# Side-chain swaps in a minibinder for a DUF2586 family protein

The target was a DUF2586 family protein from Vibrionaceae, possibly a single domain of it.

Target sequence: MAIGQVEVNNLNLGQGSAPEIERHFLFIGRTAKTELQGTVTRINAATNLDDVVANDALGNNVIAAQANGKQNWTAAIYGLGDAASWEDAIDHANQSDSFEAVVLVDVTTDKAQFDLMQAKAESLTSKLGRWIFILAATP

Starting binder sequence: SEYTLHVLAMPGRMEITAAAGALGEIYEIFYRVLRESGRRITSPAEADAVRRRIAAEIRADEALRRDVEIYDDDDQ

Predicted structure:
Amino acid sequence: MAIGQVEVNNLNLGQGSAPEIERHFLFIGRTAKTELQGTVTRINAATNLDDVVANDALGNNVIAAQANGKQNWTAAIYGLGDAASWEDAIDHANQSDSFEAVVLVDVTTDKAQFDLMQAKAESLTSKLGRWIFILAATP
Amino acid sequence: SEYTLHVLAMPGRMEITAAAGALGEIYEIFYRVLRESGRRITSPAEADAVRRRIAAEIRADEALRRDVEIYDDDDQ
């Protein structure tokens, strides 16, 4: 009897805290590509990244991650314009998505910024009840 | 070109210096280990244990040996 179909897509099982999209890595970095700026762009193993990212440090790191991803690989991209902060980008993205790790691409060469990144990870743990790893990728 | 990945987890920190061509494998290791660790890391001690496991997996990966160097402040 195929009646009583339960909708189990999007994991609205029982009690959802929205939003509950997990297993995303969030890549954050400066880009001139305005379509990426100030927003969450979700990608997966099948995404044609030539259409999505620019030839910059952010795009190159995302391409590298995709190339080694498996069929179920997913990620998100948040582009920074000139005035945007990576701290605000994380908070904005967490309004709609949950991440296990955030990769800050080419956003600092200053050791004091690493202390801010540590403080952000601790703050997110306190607010969200779970740890988010912050990686800073610098050339 | 090369990238340095600074991994921020209390109480330890880790730097991974890697050729750009090795970054994808490193990101895959992070992705897989985080999934295997039960998804909800809720304490600094748990985060540090996951970081140490990732370091160990990178060091054991034969494909990465020439292209990756790990510096780990708490490697004791």
């Amino acid at each position: 009897m195929a009646i009583g179909q339960v909708e189990v897509n999007n994991l609205n099982l029982g009690q959802g805290s929205a939003p509950e999209i997990e297993r995303h890595f969030l890549f954050i970095g400066r880009t001139a590509k305005t379509e990426l700026q100030g927003t969450v762009t979700r990608i997966n193993a099948a995404t044609n990244l030539d259409d999505v990212v620019a030839n910059d440090a952010l795009g190159n790191n995302v391409i590298a991650a995709q190339a080694n991803g498996k069929q179920n690989w997913t990620a998100a991209i948040y582009g920074l314009g000139d005035a945007a902060s990576w701290e605000d980008a994380i908070d904005h993205a967490n309004q709609s998505d949950s991440f296990e790790a955030v990769v800050l691409v080419d956003v600092t060469t200053d050791k004091a910024q690493f202390d801010l990144m540590q403080a952000k990870a601790e703050s997110l743990t306190s607010k969200l009840g779970r740890w988010i790893f912050i990686l800073a990728a610098t050339p | 070109s090369e990238y340095t990945l600074h991994v921020l987890a209390m109480p330890g920190r880790m730097e991974i210096t890697a050729a750009a061509g090795a970054l994808g494998e490193i990101y895959e290791i992070f992705y897989r280990v985080l999934r295997e660790s039960g998804r909800r890391i809720t304490s600094p001690a748990e985060a540090d244990a996951v970081r140490r496991r990732i370091a160990a997996e990178i060091r054991a990966d034969e494909a990465l040996r020439r292209d990756v160097e790990i510096y780990d402040d708490d490697d004791q």

All structures and binding outcomes described here were predicted by computation, and none was measured.

## Design 1

The binder swaps E2L, Y3W and I41L improved predicted affinity. On the binder's first strand, Trp3 gave up tyrosine's contact and hydrogen bond with target Asn61 but reached Ala57 and Val105, so a broader nonpolar surface may have helped. Binder Leu2 stayed peripheral, while loop residue Leu41 kept the backbone hydrogen bond to target Trp131. This design became the template.

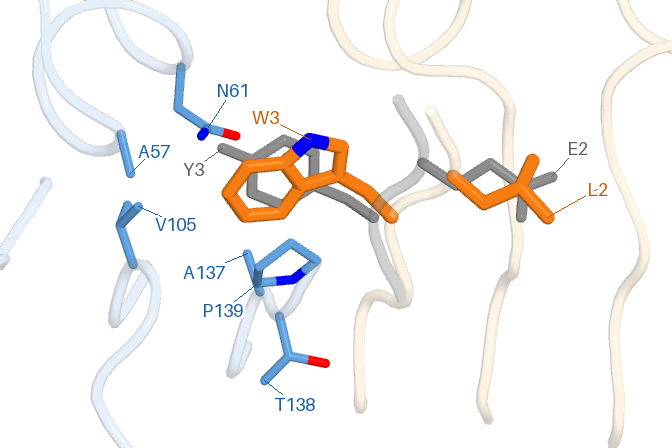
Y3W and E2L near target Ala57, Asn61 and Val105, with old side chains gray, new ones orange and target residues blue. Each close-up shows one of several predicted models, with close polar atoms joined by dashes; the discussion ignores those that don't recur across predictions.

## Design 2

After H6N, L8F and A9G, predicted affinity was essentially unchanged. Binder Asn6 lost histidine's hydrogen bond to target Thr138, while Phe8 and the Gly9 backbone both engaged target Gln118. The backbone pairing with target Ile134 and Ala136 survived. The template stayed.

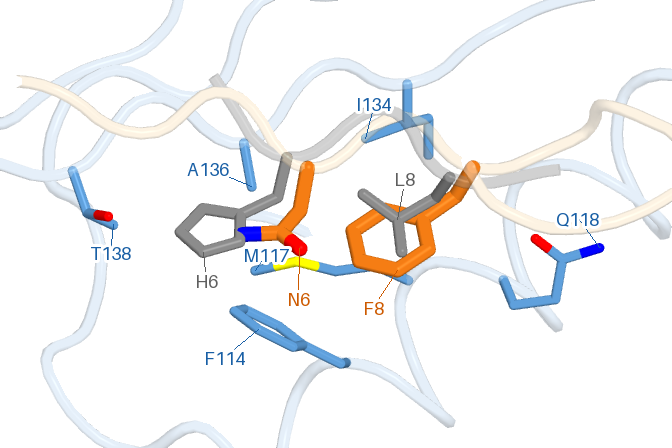
L8F and H6N beside target Phe114, Met117, Gln118 and Thr138.

## Design 3

The binding prediction for L8F, M14R and E25R was no change. Binder Phe8 again added target Gln118 to leucine's partners Phe114, Met117 and Ile134, suggesting room for an aromatic ring. Neither new arginine made a substantial contact, and no swap was kept.

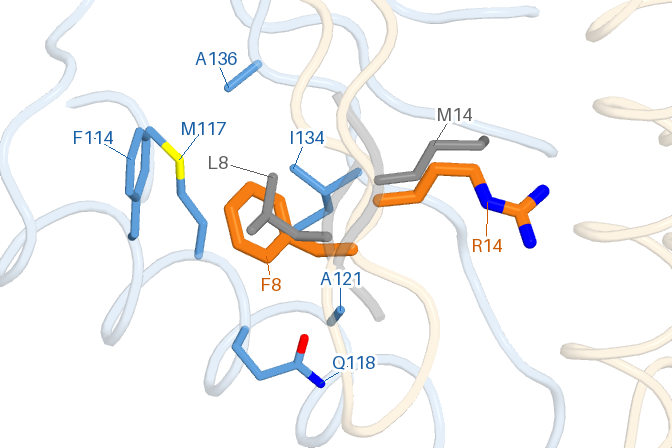
L8F and M14R with target Phe114, Met117, Gln118 and Ile134.

## Design 4

Compared with the template, L2W, L5F and L41I were computed to be neutral for binding. The binder's larger Trp2 remained at the margin, and Phe5 met only target Ala137, as leucine had. Binder Ile41 lay against target Trp131 instead of Phe133, exchanging one aromatic neighbor for another.

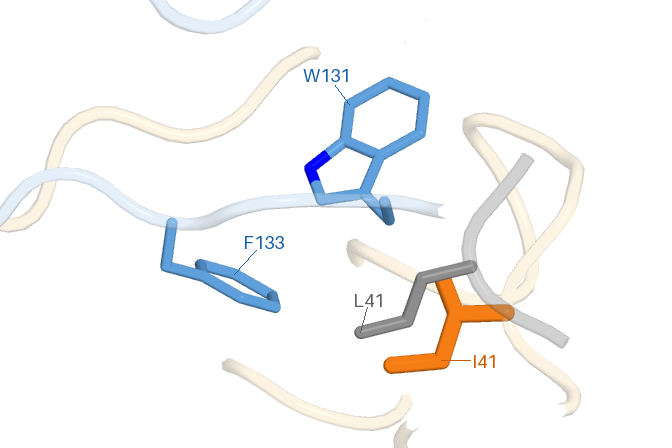
L41I beside target Trp131 and Phe133.

## Design 5

With L8A, L34W and A47G in place, the binder was predicted to engage the target less well than the template did. Binder Ala8 kept leucine's partners, but Gly47 lost target Trp131 and Phe133. In the first helix, Trp34 left target Phe25 and Glu100 for Trp131. The pose shifted, perhaps to accommodate the bulky ring.

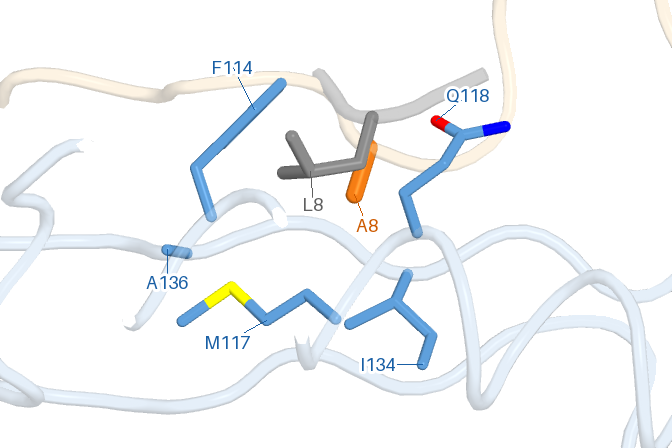
L8A with target Phe114, Met117 and Ile134.

## Design 6

The swaps W3Y and G38L worsened predicted affinity. Binder Tyr3 recovered its hydrogen bond to target Asn61 but lost Ala57 and Val105, while loop residue Leu38 only grazed target Arg23. Either the smaller ring or the loss of a flexible glycine could have been responsible.

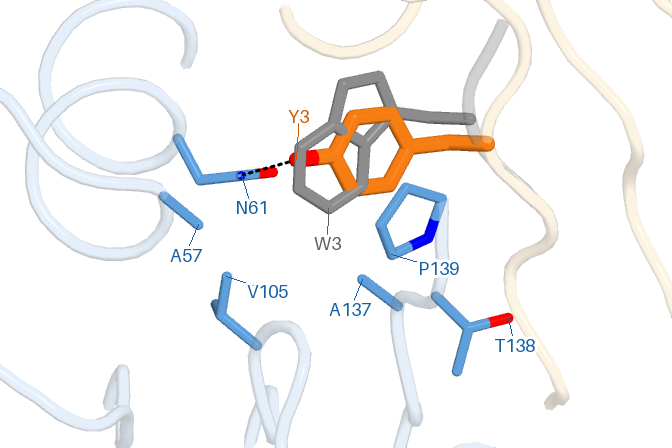
W3Y among target Ala57, Asn61 and Val105.

## Design 7

Predicted affinity fell sharply after M10W, L23Y and S43F. In the template, binder Met10 rested on target Gln118, while Leu23 and Ser43 skimmed target Asn61 and Trp131, respectively. The added aromatic bulk may have crowded these edges, but the complex could not be modelled reliably enough to tell.

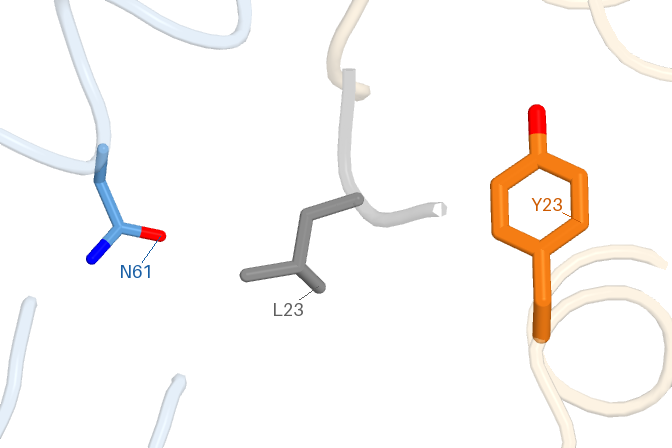
L23Y near target Asn61, with the variant laid onto the template's pose.

## Design 8

The binding prediction for L8N, Y27V and A47Y was a large loss. Polar binder Asn8 left the nonpolar target residues Phe114 and Met117. In the first helix, Val27 touched only target Phe25, whereas tyrosine had reached Phe27, Ala65 and Val103 and hydrogen-bonded to Asn61. Binder Tyr47 kept alanine's partners, so the other two swaps were likelier causes.

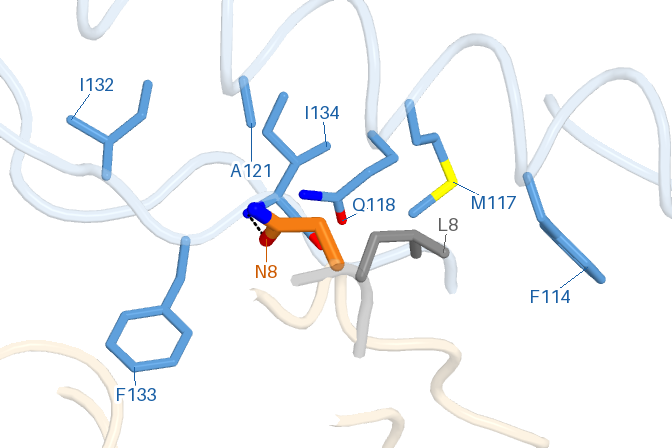
L8N with target Phe114, Met117, Gln118 and Ile134.

## Design 9

Against the template, R35Y, L41A and A47I were computed to leave binding level. Binder Tyr35 found target Ile21, while Ile47 kept target Trp131 but lost Phe133. Binder Ala41 lost both Phe133 and the backbone bond to Trp131, so those contacts appeared dispensable in this combination. The template was retained.

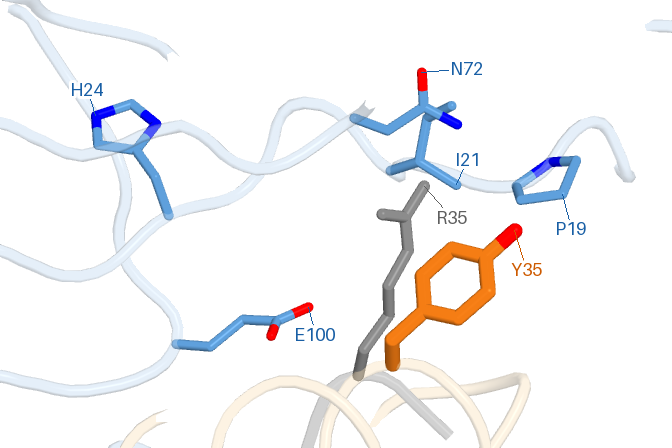
R35Y near target Ile21, Asn72 and Glu100.

## Design 10

With W3V, L8I and L41D in place, predicted engagement was weaker than the template's. Binder Val3 lost nearly all of tryptophan's contacts, although Ile8 preserved leucine's. Binder Asp41 lost target Phe133 and the backbone bond to Trp131; a carboxylate plausibly suited these aromatic surroundings poorly.

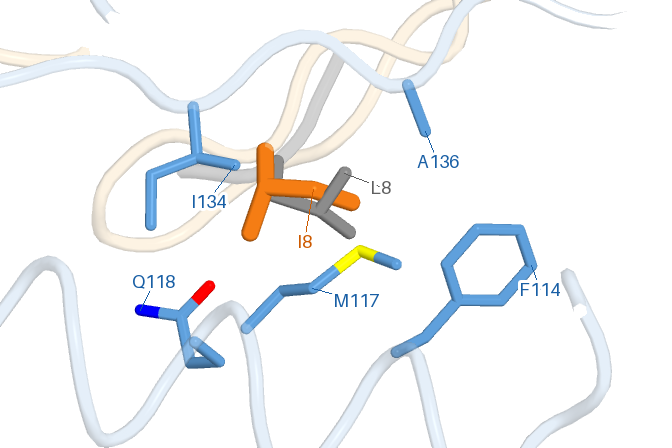
L8I beside target Phe114, Met117, Gln118 and Ile134.

## Design 11

The swaps H6D and S43A maintained predicted affinity. Binder Asp6 lost the hydrogen bond to target Thr138 but still touched Phe114 and paired with the Ala136 backbone, an interaction needing no particular side chain. Binder Ala43, like serine, only brushed target Trp131. Neither swap was adopted.

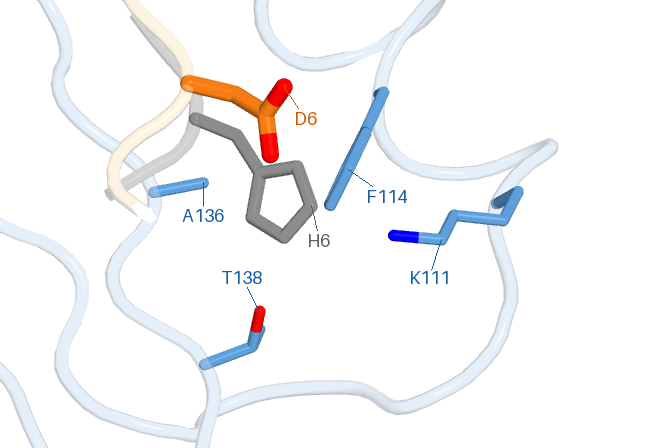
H6D with target Phe114, Ala136 and Thr138.

## Design 12

After W3D and E25R, predicted affinity was about the same. Binder Asp3 shed most of tryptophan's contacts, and Arg25 stayed at the fringe near target Asn68. New contacts, including binder Leu5 with target Leu135, may have compensated. The template kept Trp3, although the ring was evidently not indispensable.

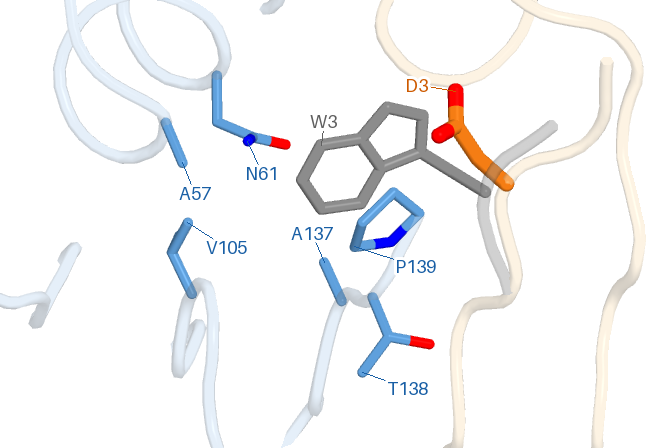
W3D near target Ala57, Val105, Thr138 and Pro139.

## Design 13

The binding prediction for L5R, L34S and R51K was a large loss, with no dependable placement of the binder. Its Leu5 had covered target Ala137, and its Leu34 had met target Phe25, Glu100 and Phe133. Making both polar probably removed useful hydrophobic contact, whereas R51K conserved a peripheral charge.

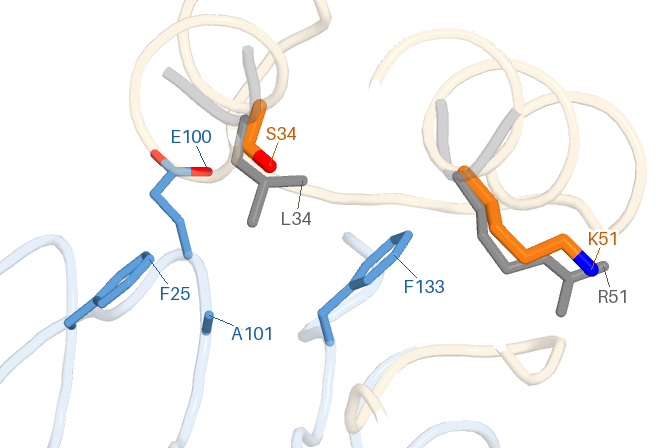
L34S and R51K near target Phe25, Glu100 and Phe133, with the variant laid onto the template's pose.

## Design 14

Relative to the template, W3L and T42G were computed to be strongly negative for binding. Binder Leu3 retained only target Pro139, and loop residue Gly42, like threonine, made little contact. Since aspartate at position 3 had been tolerated, the contacts did not explain so large a drop.

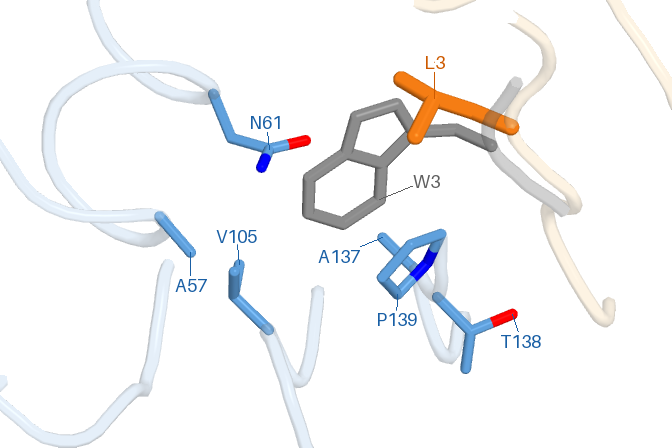
W3L with target Ala57, Val105 and Pro139.

## Design 15

With A9G and E25R in place, the target was predicted to be engaged better than by the template. Binder Gly9 formed a backbone hydrogen bond to target Gln118, and neighboring Met10 and Pro11 settled against target Phe133 and Trp131, respectively. Glycine may have let this loop fit more closely, while binder Arg25 remained peripheral. Both swaps had appeared in neutral designs, so neither earned sole credit. This design became the template.

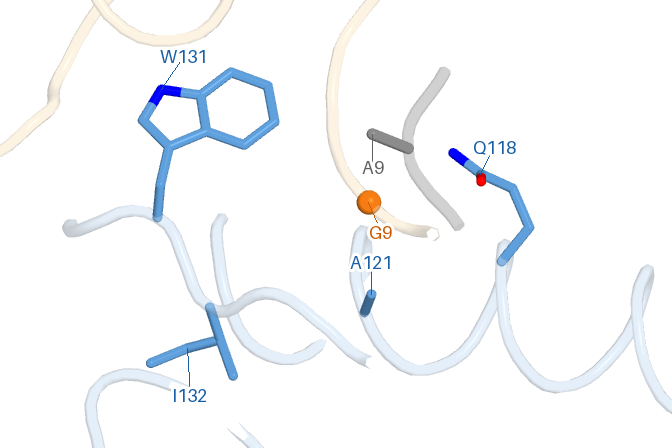
A9G near target Gln118 and Trp131.

## Design 16

The swaps H6W and M10G maintained the new template's predicted affinity. Binder Trp6 reproduced histidine's contacts with target Phe114 and Ala136. Binder Gly10 traded methionine's contact with target Phe133 for a backbone hydrogen bond to Gln118, apparently an even exchange. Neither was carried forward.

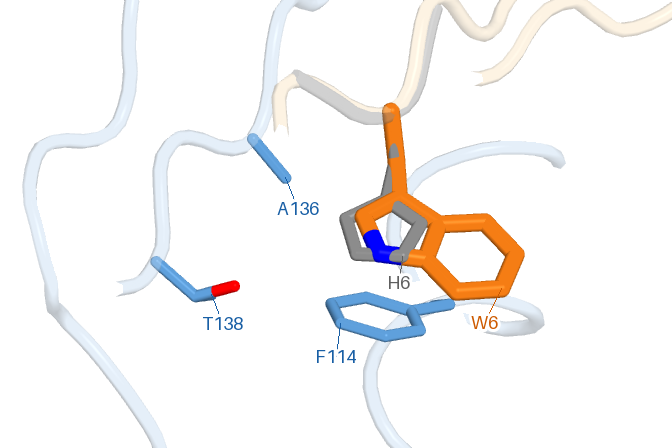
H6W beside target Phe114, Ala136 and Thr138.

## Design 17

Predicted affinity was greatly reduced after Y27L, L34E and G38R. Binder Leu27 kept target Phe25, Phe27 and Val103 but lost Ala65, Leu135 and the hydrogen bond to Asn61. Binder Glu34 abandoned target Phe25 and Phe133 and sat near Glu100, probably causing charge repulsion. Binder Arg38 made only glancing contact.

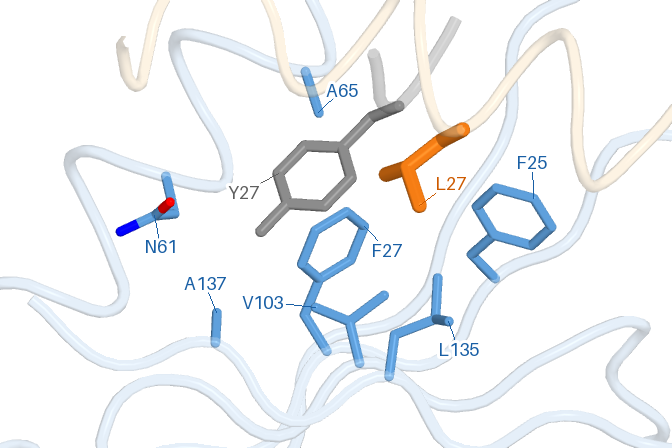
Y27L among target Phe25, Phe27, Asn61, Ala65 and Val103.

## What the predictions favored

Design 15 was the best overall, carrying E2L, Y3W, A9G, E25R and I41L. It was predicted to bind far better than the starting binder, with a confidently modelled interface.

Final binder sequence: SLWTLHVLGMPGRMEITAAAGALGRIYEIFYRVLRESGRRLTSPAEADAVRRRIAAEIRADEALRRDVEIYDDDDQ

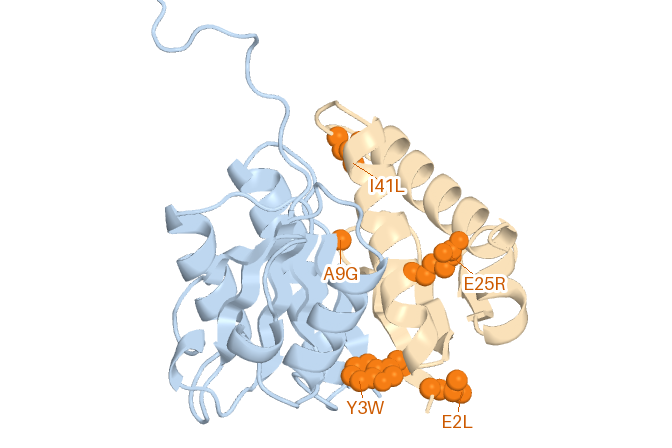
The whole final complex, with the target pale blue, the binder pale orange and side chains differing from the start as orange spheres.

The predictions favored a binder strand paired through its backbone with target Ile134, Ala136 and Thr138. Along it, leucine or phenylalanine at position 8 suited the target's Phe114 and Met117 patch, while position 6 accepted varied chemistry. Tryptophan at position 3 spread across target Val105 and Pro139, although one design managed with aspartate. Glycine at position 9, together with Arg25, favored a loop fitted against target Gln118 and Trp131.

On the binder's first helix, the predictions favored Tyr27, with its nonpolar ring and hydrogen bond to target Asn61, and Leu34, a medium-sized hydrophobe against target Phe25 and Phe133. Nonpolar residues at binder positions 41 and 47 suited the region around target Trp131.

Predicted losses accompanied smaller aliphatic residues at binder position 27, polar or very bulky residues at 34, alanine or asparagine at 8, aspartate at 41, and combined aromatic bulk at 10, 23 and 43. Because swaps were always made together, these were patterns to avoid, with no single swap proven responsible.